We began with a nanobody whose framework and three CDR loops all lay against its target, ThiS, a sulfur carrier protein from Fastidiosibacteraceae.

Target sequence: MSTRLEIIVNGEKQQFNNNTSLQDLIDGLGVQLGYSAVALNKNIISKGKYHQHLLKEGDQVDILTPMQGG

Starting nanobody: EVQLVESGGGLVQPGGSLRLSCAASGGTDSDYIMGWFRQAPGKEREFVAAINRISGTTAYADSVKGRFTISADNSKNTAYLQMNSLKPEDTAVYYCAKLNDYGRFDWGQGTLVTVSS

Here is the predicted structure of the unmutated complex.
């Protein structure tokens, strides 16, 4: 039982504290970024519902944002 | 290599409807998240809609919610964007996108939608 979680964010491993929500992860990435959608384990989560999802060890988070300079 | 081909763009009057299609082919297609983004002249590309073609989960930008519907036909490896109640503000090049294994999108070439009187 660990107090830290390893989460895969856009293909890269990152560590977060236990009890981190999807909303916390998004906020912690320095992110008021204007993304409209996030996928958690390939399931798309609507804006406004991120706080309902506590992260678990090995979760995959994909932030669905446009590429810069696109 | 994944190839994405958009179609269905055109000129339409305000209040009208269009249906965009995005056919995916080639490459290794292990992920089933497809979506639509758009870019108006002089603006940054913005999210419009996305779908997971297996689970059926979807998301929409607030500006299109209730007017646009994303769907997919898995037998044709194709995503669709039904755009109703179109407004001049919806004028943009619309890009199909497919989320790859690296957490980034593969993009189509875009299809122009113009909403004008």
């Amino acid at each position: 039982m660990s107090t830290r979680l390893e989460i895969i964010v856009n293909g890269e491993k990152q560590q977060f504290n236990n009890n981190t929500s999807l909303q916390d992860l998004i906020d912690g990435l320095g992110v008021q970024l204007g993304y409209s959608a996030v996928a958690l384990n390939k399931n798309i989560i609507s804006k406004g519902k991120y706080h309902q999802h506590l992260l678990k060890e090995g979760d995959q988070v994909d932030i669905l944002t446009p590429m810069q300079g696109g | 290599e994944v190839q994405l081909v958009e179609s269905g763009g055109g000129l339409v009057q305000p209040g009208g409807s269009l249906r965009l299609s995005c056919a995916a082919s080639g490459g290794t297609d292990s992920d089933y998240i497809m979506g639509w983004f758009r870019q108006a002249p002089g603006k940054e590309r913005e999210f419009v809609a996305a779908i997971n073609r297996i689970s059926g989960t979807t998301a929409y930008a607030d500006s299109v919610k209730g007017r646009f519907t994303i769907s997919a036909d898995n037998s044709k490896n194709t995503a669709y964007l039904q755009m109703n109640s179109l407004k001049p503000e919806d004028t943009a090049v619309y890009y199909c996108a497919k989320l790859n294994d690296y957490g980034r999108f593969d993009w189509g070439q875009g299809t122009l939608v113009t909403v004008s009187s």

Every structure here was computed, and every verdict on binding is a prediction from a modelled interface, with nothing measured. Numbering is sequential along each chain and follows no antibody scheme.

The binder's F37, R45, L99, F105 and W107 gathered around target L64 and P66, while its F47 rested on target S36 and A37. In CDR2, N52 and T57 hydrogen-bonded to the target backbone at K42 and I44. Binder D62 formed a salt bridge with target K47.

Each trial made replacements in the best nanobody so far, the parent.

## Trial 1

First came D31E/A50V/A59V. D31 in CDR1 had no stable partner, and the CDR2 alanines only grazed target A37, I44 and L64. Predicted affinity fell sharply. The variant could not be placed reliably, perhaps because the valines lacked room.

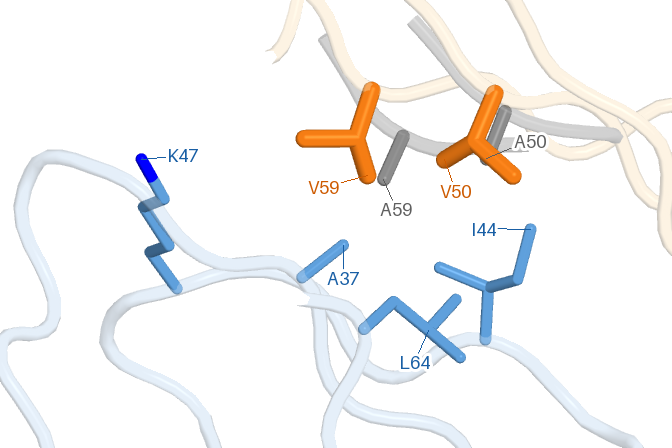
A50V/A59V near target A37, I44 and L64, with old side chains gray, new ones orange and target residues blue. Throughout, dashed lines are the polar contacts of just the one model drawn; the description keeps to bonds found in a majority of the models.

## Trial 2

Next was N52D/L99K/Y102H/F105I. N52 had bonded to the backbone of target K42. In CDR3, L99 touched target D62 and L64, Y102 brushed N10 and G11, and F105 covered L64. The modelled interface deteriorated. No dependable pose emerged, so the cause stayed unclear.

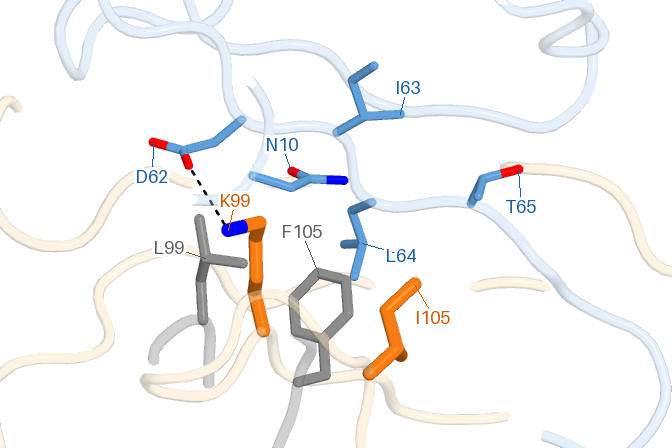
L99K/F105I beside target D62, L64 and T65.

## Trial 3

D31N/I33T/L99S changed the uninvolved D31, along with I33, against target K42, and L99, against target D62 and L64. Predicted affinity was far lower. The new contacts were uncertain, but small polar side chains may have removed useful hydrophobic packing.

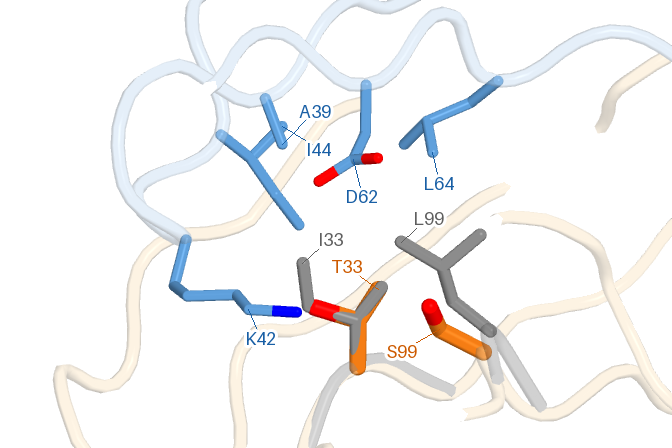
I33T/L99S laid onto the parent's pose, near target K42, D62 and L64.

## Trial 4

T57M/L99K/G103D/F105Y replaced the threonine bonded to target I44 and three CDR3 residues by target N10, D62 and L64. This was predicted to destabilize the complex greatly. No pose was trustworthy, though losing the threonine hydroxyl was one plausible cost.

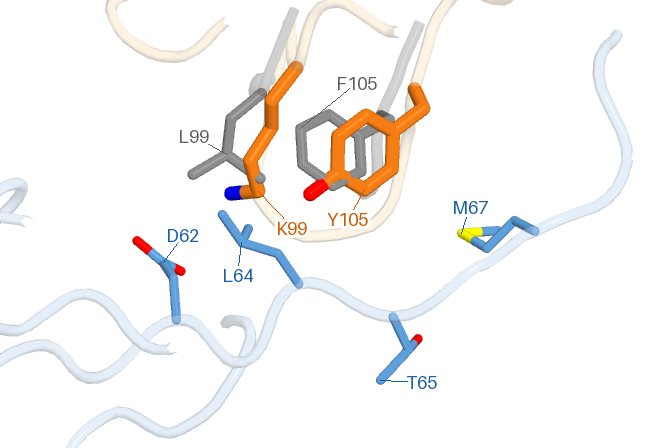
L99K/F105Y with target D62, L64 and T65.

## Trial 5

F105L alone exchanged the ring resting on target L64 for a branched aliphatic side chain. Predicted affinity rose, and this became the parent. L105 reached both target L64 and T65, although binder L99 lost its L64 contact. Leucine probably matched the local shape better while staying hydrophobic.

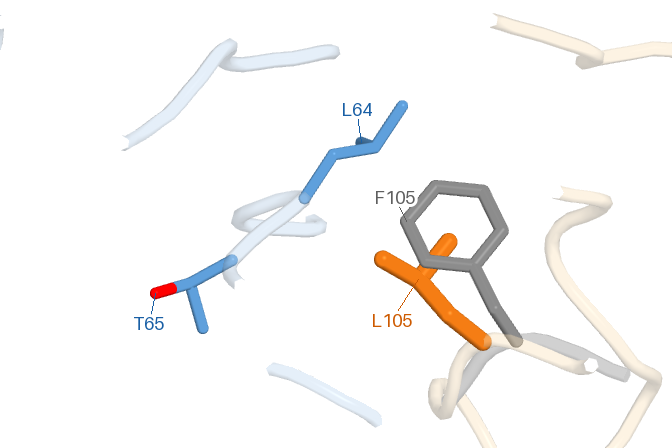
F105L against target L64 and T65.

## Trial 6

A50L enlarged a residue that had just skimmed target I44 and L64. The modelled interface deteriorated badly. L50 reached target A37, but binder F37, F47 and T57 lost packing against target L64, Y35 and I44, respectively. The added bulk seems to have pushed the surfaces apart.

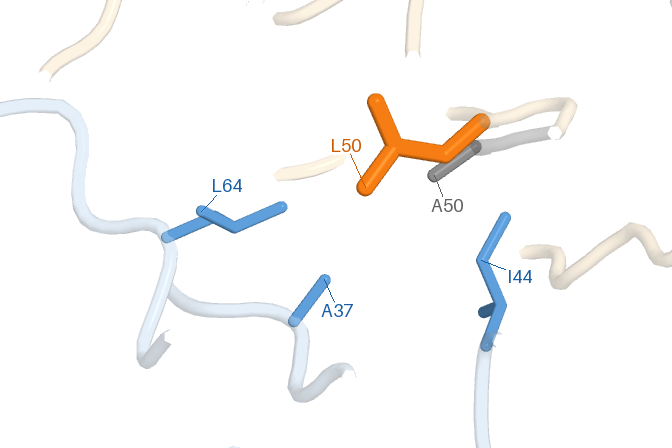
A50L among target A37, I44 and L64.

## Trial 7

I33N/N52K/T57S altered three residues that held target K42 and I44 through packing and bonds to the backbone. Predicted affinity fell steeply. With no reliable placement, repulsion between the new lysine and target K42 remained only a guess.

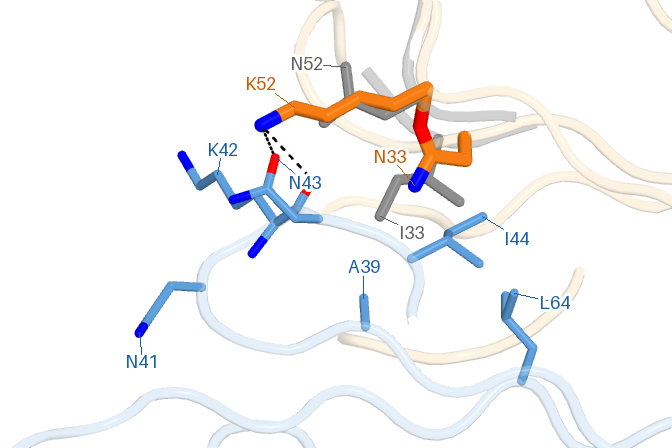
I33N/N52K near target K42, N43 and I44.

## Trial 8

Then came D31E/R53T/T57S/L105F. In this parent, D31 formed a salt bridge with target K42, R53 was free, T57 held target I44, and L105 touched target L64 and T65. Predicted affinity was lower. E31 lost the bridge, S57 kept its hydrogen bond without the packing, and F105 missed target T65. Undoing F105L likely contributed.

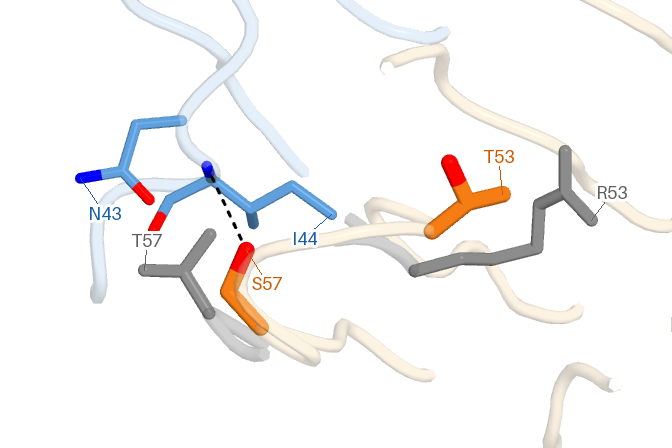
R53T/T57S with target N43 and I44.

## Trial 9

D31E/Y32P/T57S/G103R revisited the partners of target K42 and I44. It also changed Y32, which had no lasting contact, and G103, whose backbone bonded to target N10. The modelled interface improved, and all four replacements were carried forward.

R103 kept that bond, packed against target N10 and formed a salt bridge with target D62, despite the target's positive K42 nearby. E31 bridged to that lysine and P32 grazed it. S57 kept its bond and lay against target N43 and I44. Arginine's reach to an acidic partner was a plausible explanation, though it was not tested alone.

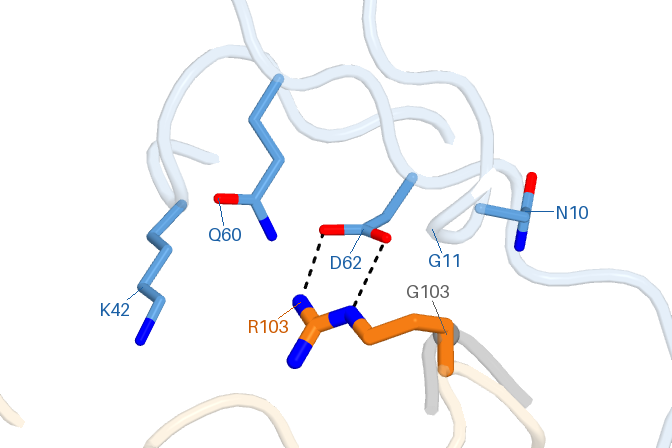
G103R among target N10, K42 and D62.

## Trial 10

In I33L/A50V/T58S/L105F, the old I33 touched target K42 and I44, A50 met I44, T58 brushed I44 and S46, and L105 covered L64. Predicted affinity was much lower. L33 traded target K42 for L64, binder F37 lost L64, and binder S55 and S57 lost target N43. The altered hydrophobic shapes may have displaced their neighbours.

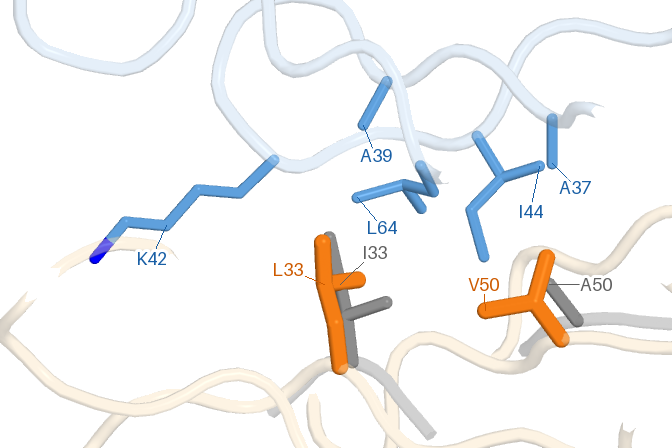
I33L/A50V beside target K42, I44 and L64.

## Trial 11

T58N/L99N/R104Q/L105H changed the lightly engaged T58 and the residues resting on target D62, Q68 and L64, respectively. The set was predicted to destabilize the complex severely. H105 gained hydrogen bonds to the target backbone at I63 and T65, but N99 hardly reached the target and Q104 lost contact. The new bonds apparently could not repay the lost packing.

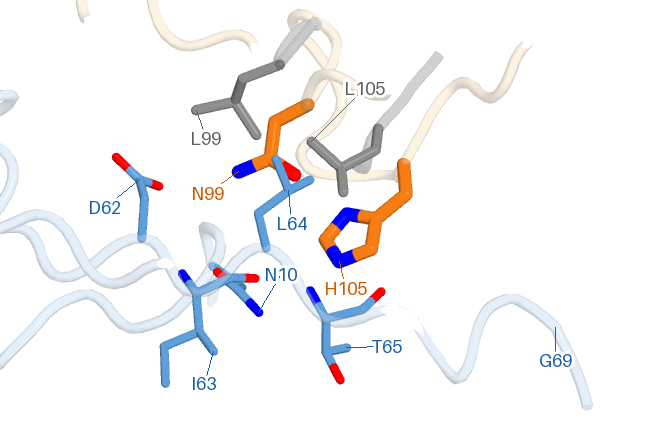
L99N/L105H near target D62, I63, L64 and T65.

## Trial 12

L105S put a small polar residue where leucine had covered target L64. Predicted affinity fell a long way. Serine only skimmed target L64, T65 and Q68, suggesting that this position needed hydrophobic bulk.

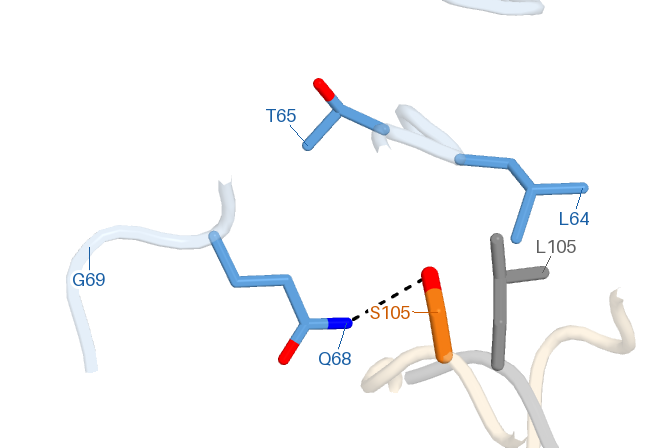
L105S with target L64, T65 and Q68.

## Trial 13

T28S/R53E/R103G/L105F changed two residues without steady contacts, plus R103, bridged to target D62, and L105, on target L64. The modelled interface deteriorated greatly. G103 could not form the salt bridge, and binder F37 lost target L64. The two reversions were the likeliest causes.

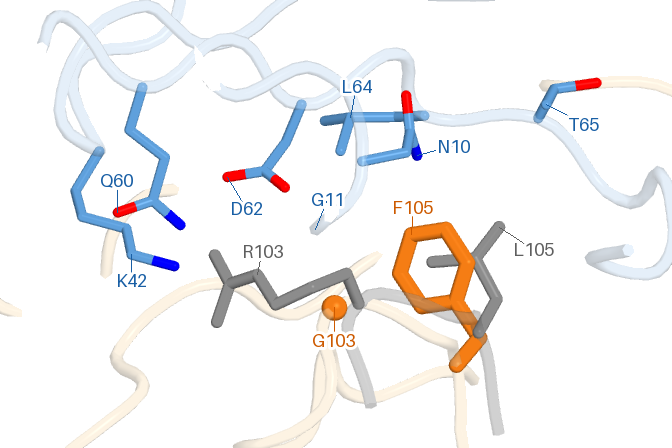
R103G/L105F near target N10, D62 and L64.

## Trial 14

Before I51V/S57V/R104E, I51 grazed target I44, S57 bonded to that residue's backbone, and R104 leaned on target Q68. Predicted affinity came out far lower. V57 lost the bond, E104 lost its contact, and binder D62 parted from target K47. The missing hydroxyl may explain part of this.

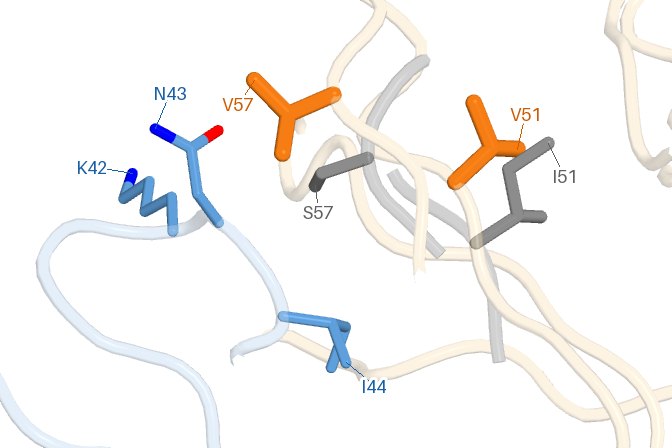
I51V/S57V beside target K42, N43 and I44.

## Trial 15

With S55D/T58I/Y102R, the old S55 bonded to target N43, T58 brushed target I44 and S46, and Y102 had no steady partner. The replacements were predicted to stabilize the complex, giving a new parent.

D55 kept its bond, the I58 backbone bonded to target S46, and R102 remained free. Binder N52 gained packing on target I44, while R103 gained target G11 but lost its bond to N10. CDR2 may have settled more favorably, though no single replacement could be credited.

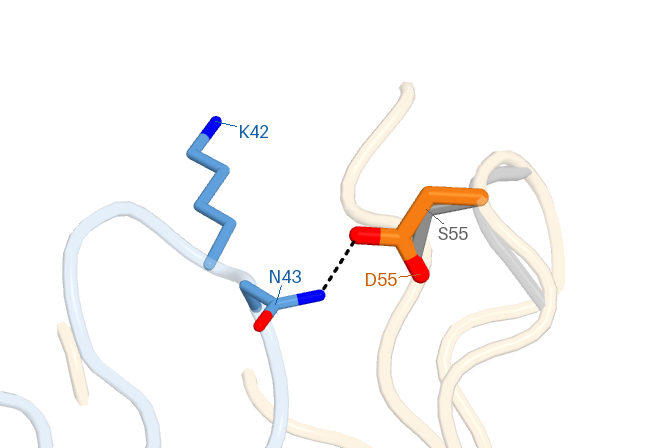
S55D near target K42 and N43.

## Trial 16

E31I/I33V/S57V/L99M changed the salt-bridge partner of target K42, the isoleucine on target K42 and I44, the serine bonded to I44, and the leucine on target D62. Predicted affinity fell heavily. No convincing pose was found, but I31 could not supply the old charge, nor V57 the hydroxyl, and both may have mattered.

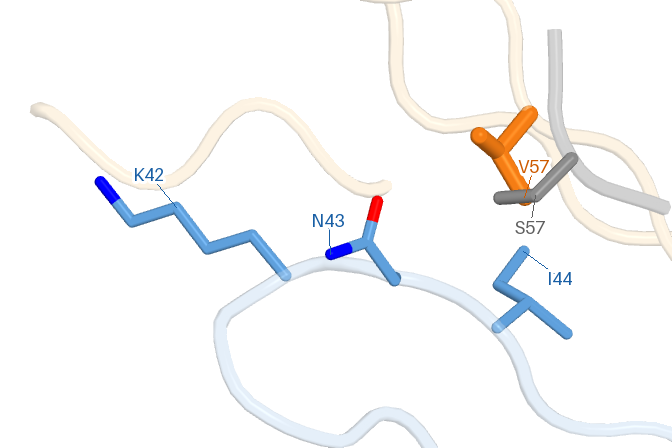
S57V with target K42, N43 and I44.

## The resulting design

The best design came from trial 15 and carried D31E/Y32P/S55D/T57S/T58I/Y102R/G103R/F105L. Its predicted affinity was far higher than at the start, and its interface was modelled with confidence.

Final nanobody: EVQLVESGGGLVQPGGSLRLSCAASGGTDSEPIMGWFRQAPGKEREFVAAINRIDGSIAYADSVKGRFTISADNSKNTAYLQMNSLKPEDTAVYYCAKLNDRRRLDWGQGTLVTVSS

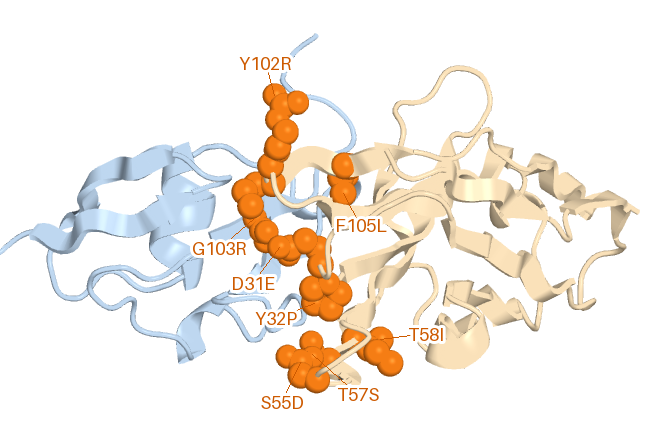
The whole final complex, with the target pale blue, the binder pale orange and side chains that differ from the start as orange spheres.

So what did this target want? The predictions favored hydrophobic cover over target L64 and P66, supplied by binder F37, W107 and L105, with binder F47 across target Y35 to A37. Single replacements gave the clearest lessons: leucine over phenylalanine or serine at binder position 105, and alanine over leucine at 50.

Around that core, they favored binder E31 opposite target K42, binder R103 opposite target D62, and binder D62 opposite target K47. They also favored a CDR2 hydrogen-bonded along target K42 to S46, through N52, D55, a hydroxyl at 57 and the backbone of 58. They disfavored losing that hydroxyl or replacing binder I33 or L99, although those changes were only ever seen in combinations.